Substitutions in a nanobody against a DUF4890 protein

A tyrosine lies among lysines and an arginine on a helical surface of the target, a DUF4890 domain-containing protein from Flavobacteriaceae. The site also holds a methionine, a phenylalanine and several glutamates, so it mixes greasy side chains with both kinds of charge. All structures and outcomes here are a model's estimates, and none has been measured.

Target sequence: MKKTISLIAFLVVTITSFAQSKSNWNEGRFERSKVYAEMAAKEFNLTKAQQEELYEMKVQHYEDQYEATQKFNKGEITKEEKKESNKKFGRYFNKLTGKNYKELKPFYDKVNKELAKLK

Starting nanobody: QVQLQESGGGLVMTGGSLRLSCAVSGRTDSIHSVAWFRQAPGKEREFVSGMLVEFDLTYSADSVKDRFTISRDKTKNTVYLQMNSLKPEDTAVYYCAADREGSGPLRSSGEPDAYWGQGTQVTVSS

This is the structural model for those sequences.
């Protein structure tokens, strides 16, 4: 059953029109988060449990960024409030890796380059 | 060594709101995550929403993430679940649970080392 559901979902995504890309929630943030967590785990020698947690937190980070952008554009939150999810994720990632922002910049450059290949 | 006490449950109409509280006491400096679970009659306990408490990073089940918000008061050892736009299918006993580092985010009701509260009943009527 799970294989059949996964196959159907895959086929729907591959044949849907560009106008329906707004409903492709699982390709954007999930694939990007997977790449992010895999690259971080390799670079910083994360355990399996740490990698799985980072994946989940990165998915939520993308979702929070999207929701904050929508609220900001509607005037419902301030610019500082819009940045809050980035600050929270940053503190988490610094502690997870044991690195500060300066030390992480080469990783950010590498991961952003890879993520740009996904779309 | 860690104790959890839920409160704030009750009876509410469809479309209404409730805020649940989870008071965490004991060795709270060792807690990595706190999460809410729920169990409806005849169903298994299921994950609702969780938080990595040091970072205020949250994660929620897809079925509730547009309606439920987990938060905490940094000056208290209390985690909240704000439940809006409640539906009859949200009727359940709600439990908070806490876990220490090393297991990833608390999302499974079967986590063997998690601490659990006693639960608080939420009933959503038509």
């Amino acid at each position: 059953m799970k294989k059949t559901i996964s196959l159907i979902a895959f086929l729907v995504v591959t044949i849907t029109s560009f106008a329906q890309s707004k409903s492709n929630w699982n390709e954007g943030r999930f694939e990007r988060s997977k790449v992010y967590a895999e690259m971080a785990a390799k670079e910083f020698n994360l355990t399996k449990a740490q990698q799985e947690e980072l994946y989940e937190m990165k998915v939520q980070h993308y979702e929070d960024q999207y929701e904050a952008t929508q609220k900001f554009n509607k005037g419902e939150i301030t610019k500082e409030e819009k940045k809050e999810s980035n600050k929270k994720f940053g503190r988490y990632f610094n502690k997870l890796t044991g690195k500060n922002y300066k030390e992480l910049k080469p990783f950010y450059d590498k991961v952003n380059k890879e993520l740009a290949k996904l779309k | 060594q860690v104790q959890l006490q839920e409160s704030g449950g009750g009876l509410v109409m469809t479309g209404g709101s409730l805020r649940l509280s989870c008071a965490v006491s004991g060795r709270t400096d060792s807690i990595h995550s706190v999460a809410w679970f729920r169990q409806a009659p005849g169903k298994e306990r299921e994950f609702v929403s969780g938080m990595l408490v040091e970072f205020d990073l949250t994660y929620s089940a897809d079925s509730v993430k547009d309606r439920f918000t987990i938060s905490r008061d940094k000056t208290k050892n209390t985690v909240y679940l704000q439940m809006n736009s409640l539906k009859p299918e949200d009727t359940a006993v709600y439990y908070c649970a806490a876990d220490r580092e090393g297991s990833g985010p608390l999302r499974s009701s079967g986590e063997p080392d998690a601490y659990w509260g006693q639960g608080t009943q939420v009933t959503v009527s038509s």

Residues are numbered sequentially along each chain, not by an antibody scheme. At the start, the binder's CDR2 loop lies across target M57 and Y92, while CDR1 and CDR3 reach target glutamates. Every substitution is in the binder, and each mutant is compared with the parent, meaning the best design so far.

1. What does D56E, in CDR2, do to the design? Prediction: the mutant ranks higher and becomes the parent. Binder D56 rests against target K88, whereas the longer glutamate only grazes it. The negative charge stays near a lysine, but the contacts do not explain the gain.

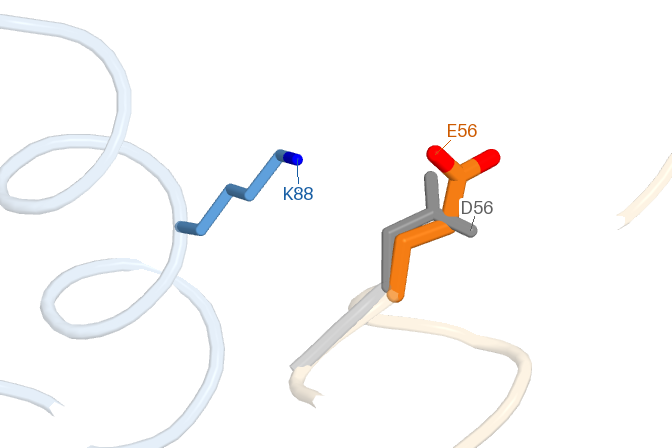
D56E beside target K88, with the old side chain in gray, the new one in orange and target residues in blue. Only one of the repeated predictions is pictured each time, with dashes for its possible hydrogen bonds; the discussion ignores those that don't recur across predictions.

2. How does P105L, in CDR3, compare with the parent? Prediction: the calculation favors it, and it is carried forward. The proline packs only against target E53, while leucine also reaches target E56 and M57. Covering the methionine and the carbon stems of the glutamates may outweigh the packing that binder H32 loses against target E53.

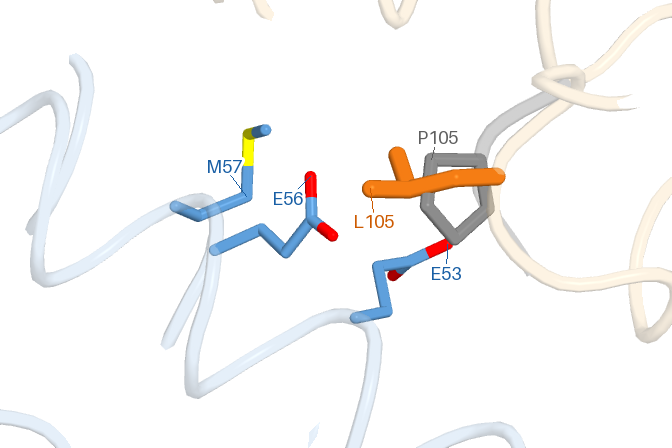
P105L with target E53, E56 and M57.

3. What follows from pairing Y59L in CDR2 with L105S in CDR3? Prediction: this mutant is superior by the score and is the new parent. Binder Y59 lies against target M57, and the leucine replacing it touches both that residue and target E56. S105 gives up the previous leucine's packing for a hydrogen bond to target E56, which also accepts one from the backbone of binder L106. Binder H32 regains its packing on target E53, while binder R107 loses its salt bridge to target E56. A carboxylate suits such hydrogen-bond donors, though neither substitution can be credited separately.

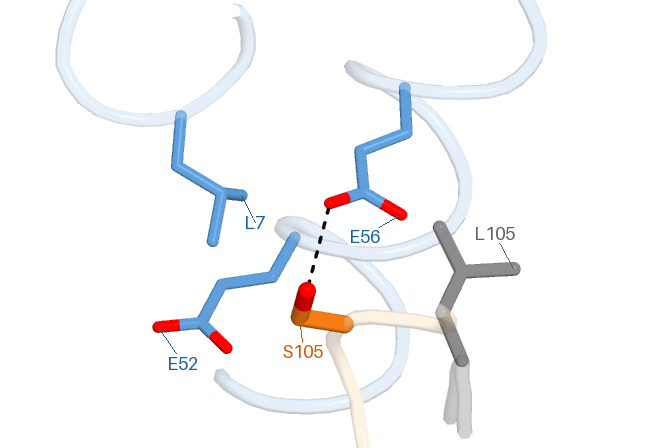
L105S with target L7, E52 and E56, the old binder laid onto the new pose.

4. How do F55Q and E56W fare together in CDR2? Prediction: the mutant is far less likely to bind, by the model, and the parent stays. Binder F55 nestles against target R91, Y92 and K95, and binder E56 brushes target K88. The model cannot place the mutant with confidence. Losing an aromatic ring and adding a bulky tryptophan are both plausible causes.

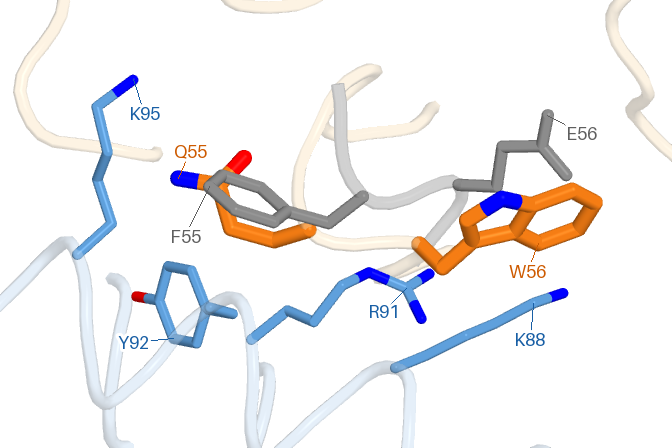
F55Q and E56W with target K88, R91, Y92 and K95, the mutant laid onto the parent's pose.

5. What is the effect of L52N, in CDR2? Prediction: it ranks far lower and is dropped. Binder L52 packs against target E53, M57 and Y92, but asparagine merely skims E53 and Y92. Binder L57 also loses target F89, although binder L106 picks up target M57. A polar amide probably fills this largely greasy space poorly.

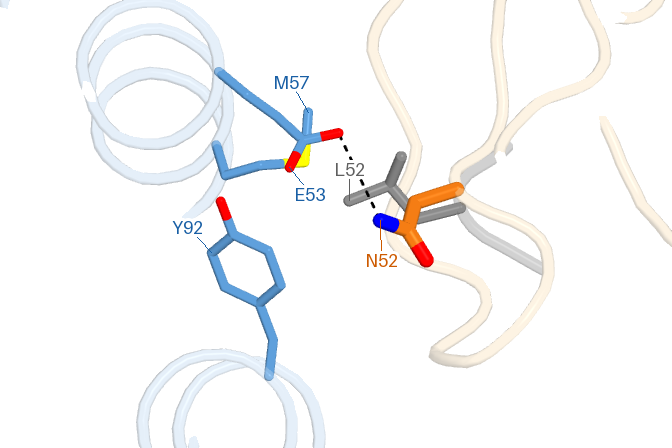
L52N with target E53, M57 and Y92.

6. Where does R107N, in CDR3, leave the design? Prediction: the calculation strongly disfavors it, so the parent is kept. Binder R107 makes only glancing contact with target E56. Asparagine has no consistent partner on the target, and the nanobody adopts a different pose. The arginine may matter more than its slight contact suggests, perhaps by supporting the loop.

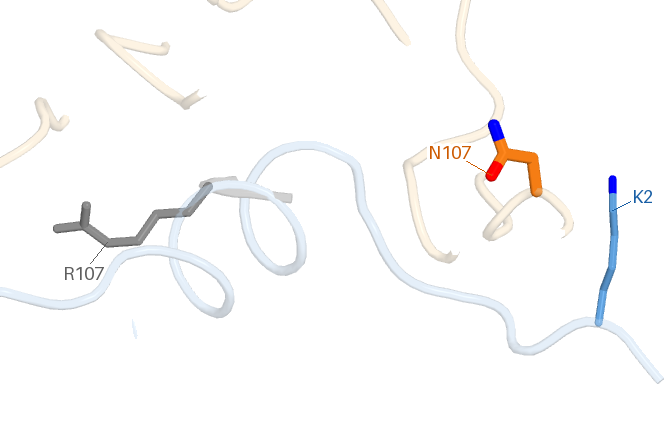
R107N with target K2, the old binder laid onto the new pose.

7. How does R107K perform at the same position? Prediction: the mutant is inferior by the score and is set aside. Lysine keeps the positive charge and lies more fully against target E56 than arginine does. Elsewhere, binder K65 in the framework comes close to target R29, a like charge. That repulsion may contribute, but the two replacements together suggest a preference for arginine itself that charge alone does not explain.

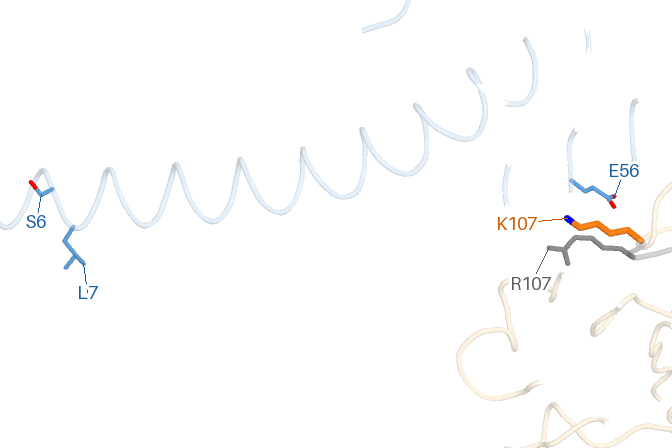
R107K with target S6, L7 and E56.

8. What happens when F55M and T58Y are combined in CDR2? Prediction: the pair ranks far below the parent and is not kept. In the parent, binder F55 sits against target R91, Y92 and K95, while binder T58 just reaches target Q60. No reliable pose emerges for the mutant. One substitution removes a ring and the other adds one at the edge of the interface, and this mutant cannot separate their effects.

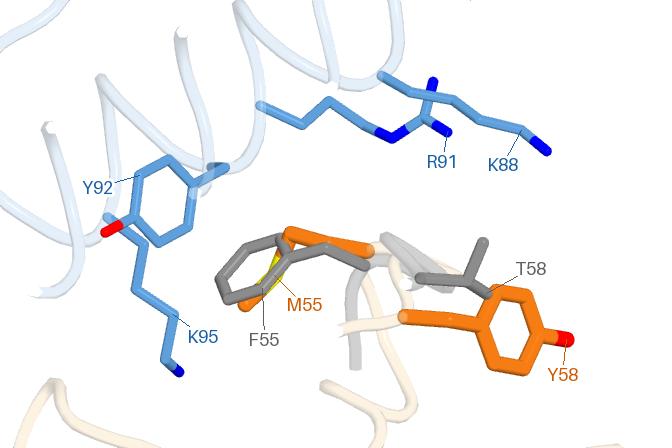
F55M and T58Y with target K88, R91, Y92 and K95.

9. What does the model make of L52A, in CDR2? Prediction: binding is much less likely, by the model, and the parent is retained. The leucine spans target E53, M57 and Y92, and with alanine the placement of the nanobody becomes uncertain. Alanine is nonpolar but short, so this position seems to need enough bulk to bridge those residues as well as the right chemistry.

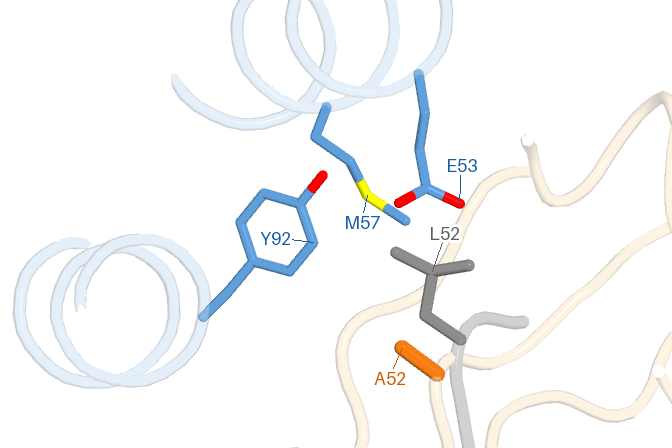
L52A with target E53, M57 and Y92.

10. How does L57F, in CDR2, turn out? Prediction: it is heavily disfavored by the calculation and is discarded. Binder L57 fits among target M57, K88, F89 and Y92. Phenylalanine keeps M57 and F89 but trades K88 and Y92 for target Q60 and H61, which suggests that the ring is too large for the leucine's place. The backbone of binder E56 gains a hydrogen bond to target K88, while binder D62 approaches target E63, another acid.

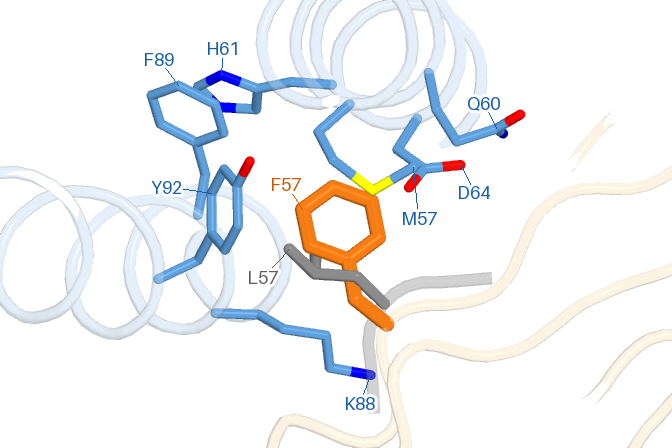
L57F with target M57, Q60, H61, K88, F89 and Y92.

11. What is the result of F55L, in CDR2? Prediction: by the score, the mutant is far inferior, and the parent stands. Leucine still packs against target R91 and Y92 but loses the phenylalanine's contact with target K95, and binder L57 parts from target F89. A new backbone hydrogen bond from position 55 to target K88, and packing of binder S105 on target E53, do not compensate. A flat ring probably suits the tyrosine and its long, positively charged neighbors better than a branched chain does.

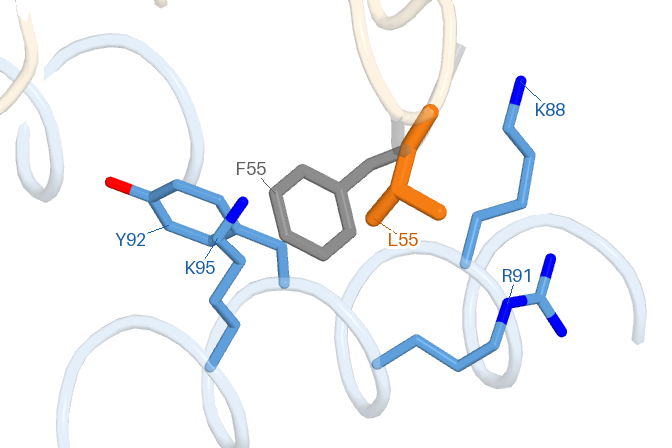
F55L with target K88, R91, Y92 and K95.

12. How do L59T in CDR2 and S103I in CDR3 fare as a pair? Prediction: the mutant ranks lower and is not carried forward. Threonine keeps the leucine's contact with target M57 but leaves target E56 to pack against and hydrogen-bond with target Q60. Position 103 remains peripheral, with serine grazing target A49 and isoleucine grazing target E53. Like charges also draw together, binder D62 with target E63 and binder K65 with target R29. These may offset the new hydrogen bond, though neither substitution can be singled out.

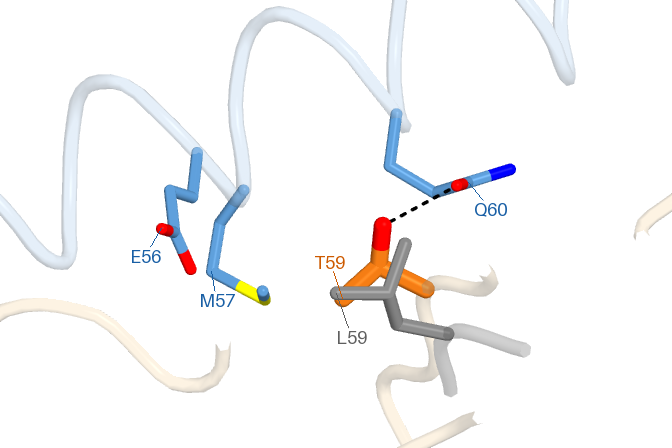
L59T with target E56, M57 and Q60.

13. What does L52Y do in CDR2? Prediction: the model finds it far less likely to bind, so the parent is unchanged. Tyrosine keeps the leucine's contacts with target E53, M57 and Y92 and adds a hydrogen bond to E53. However, binder H32 no longer packs on target E53, and binder L57 loses target F89, so the ring may crowd its neighbors. Given the asparagine and alanine results, this space appears to suit a nonpolar side chain of leucine's size.

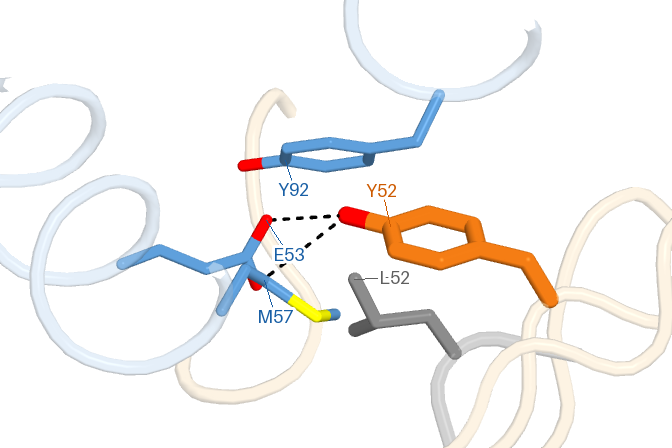
L52Y with target E53, M57 and Y92.

14. What comes of E54V in CDR2 with L106F in CDR3? Prediction: the calculation disfavors this mutant by a wide margin, and it is dropped. Binder E54 forms a salt bridge with target K95, whereas valine has no lasting target contact. F106 packs on target M57 but lacks the backbone hydrogen bond that L106 makes to target E56, and binder R107 regains its salt bridge to that glutamate. Either lost polar interaction could account for the fall.

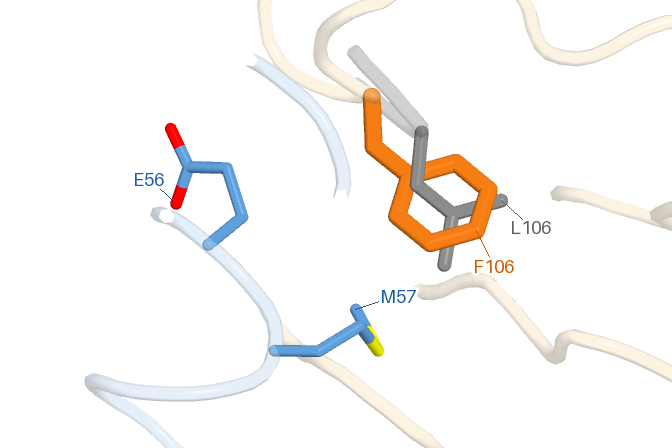
L106F with target E56 and M57.

15. How does F55M, in CDR2, behave on its own? Prediction: it ranks far lower, and the parent remains. Methionine touches target R91, Y92 and K95, just as phenylalanine does, but binder L57 loses target F89. This substitution is thus enough for a large drop without T58Y. As with leucine, a nonpolar chain seems unable to stand in for the rigid aromatic ring, even when it reaches the same partners.

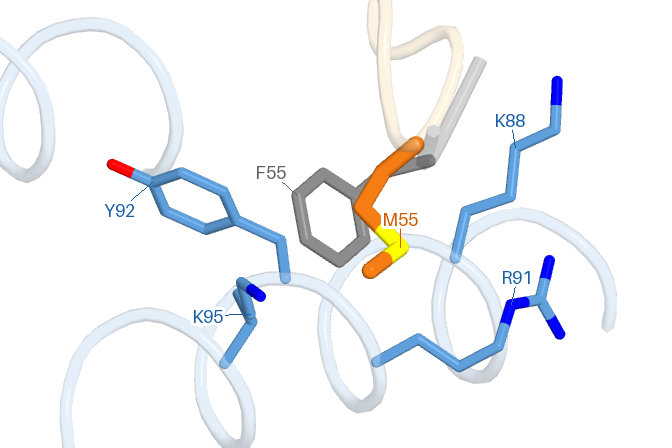
F55M with target K88, R91, Y92 and K95.

The best design overall is mutant 3, which differs from the start by D56E, Y59L and P105S, the last reached by way of leucine. It ranks far higher than the starting nanobody, and its interface is predicted with confidence.

Final nanobody: QVQLQESGGGLVMTGGSLRLSCAVSGRTDSIHSVAWFRQAPGKEREFVSGMLVEFELTLSADSVKDRFTISRDKTKNTVYLQMNSLKPEDTAVYYCAADREGSGSLRSSGEPDAYWGQGTQVTVSS

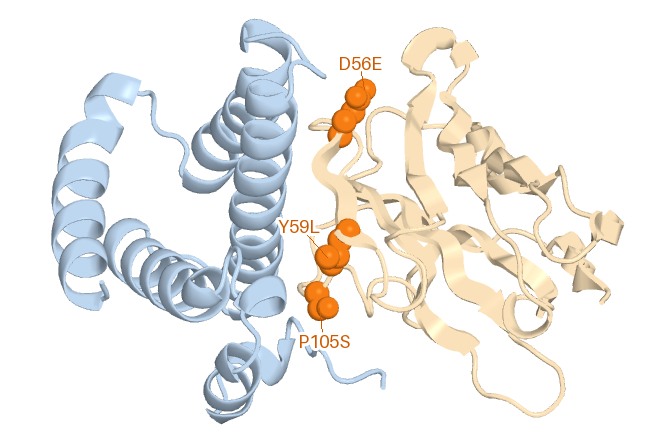
The whole final complex, with the target in pale blue, the binder in pale orange and the side chains that differ from the start as orange spheres.

The predictions favor a closely fitted nonpolar core in CDR2. Leucines at binder positions 52 and 57 cover target M57 and Y92, with L57 also reaching target K88 and F89, and phenylalanine at 55 lies against target R91, Y92 and K95. Binder L59 extends this cover over target E56 and M57, though it is tested only in pairs of substitutions.

Around that core, the favored design answers the target's charges with polar partners. Binder E54 pairs with target K95, binder H32 hydrogen-bonds to target E53, and binder S105 and the L106 backbone hydrogen-bond to target E56. The model also prefers glutamate to aspartate at binder position 56, and arginine to lysine or asparagine at 107, although both barely meet the target.

The calculations argue against a small, polar or aromatic residue at binder position 52, a ring at 57 and a nonaromatic side chain at 55. Like charges near target R29 or E63 also accompany lower ranks. An added hydrogen bond does not rescue any mutant that disturbs the fit of the core.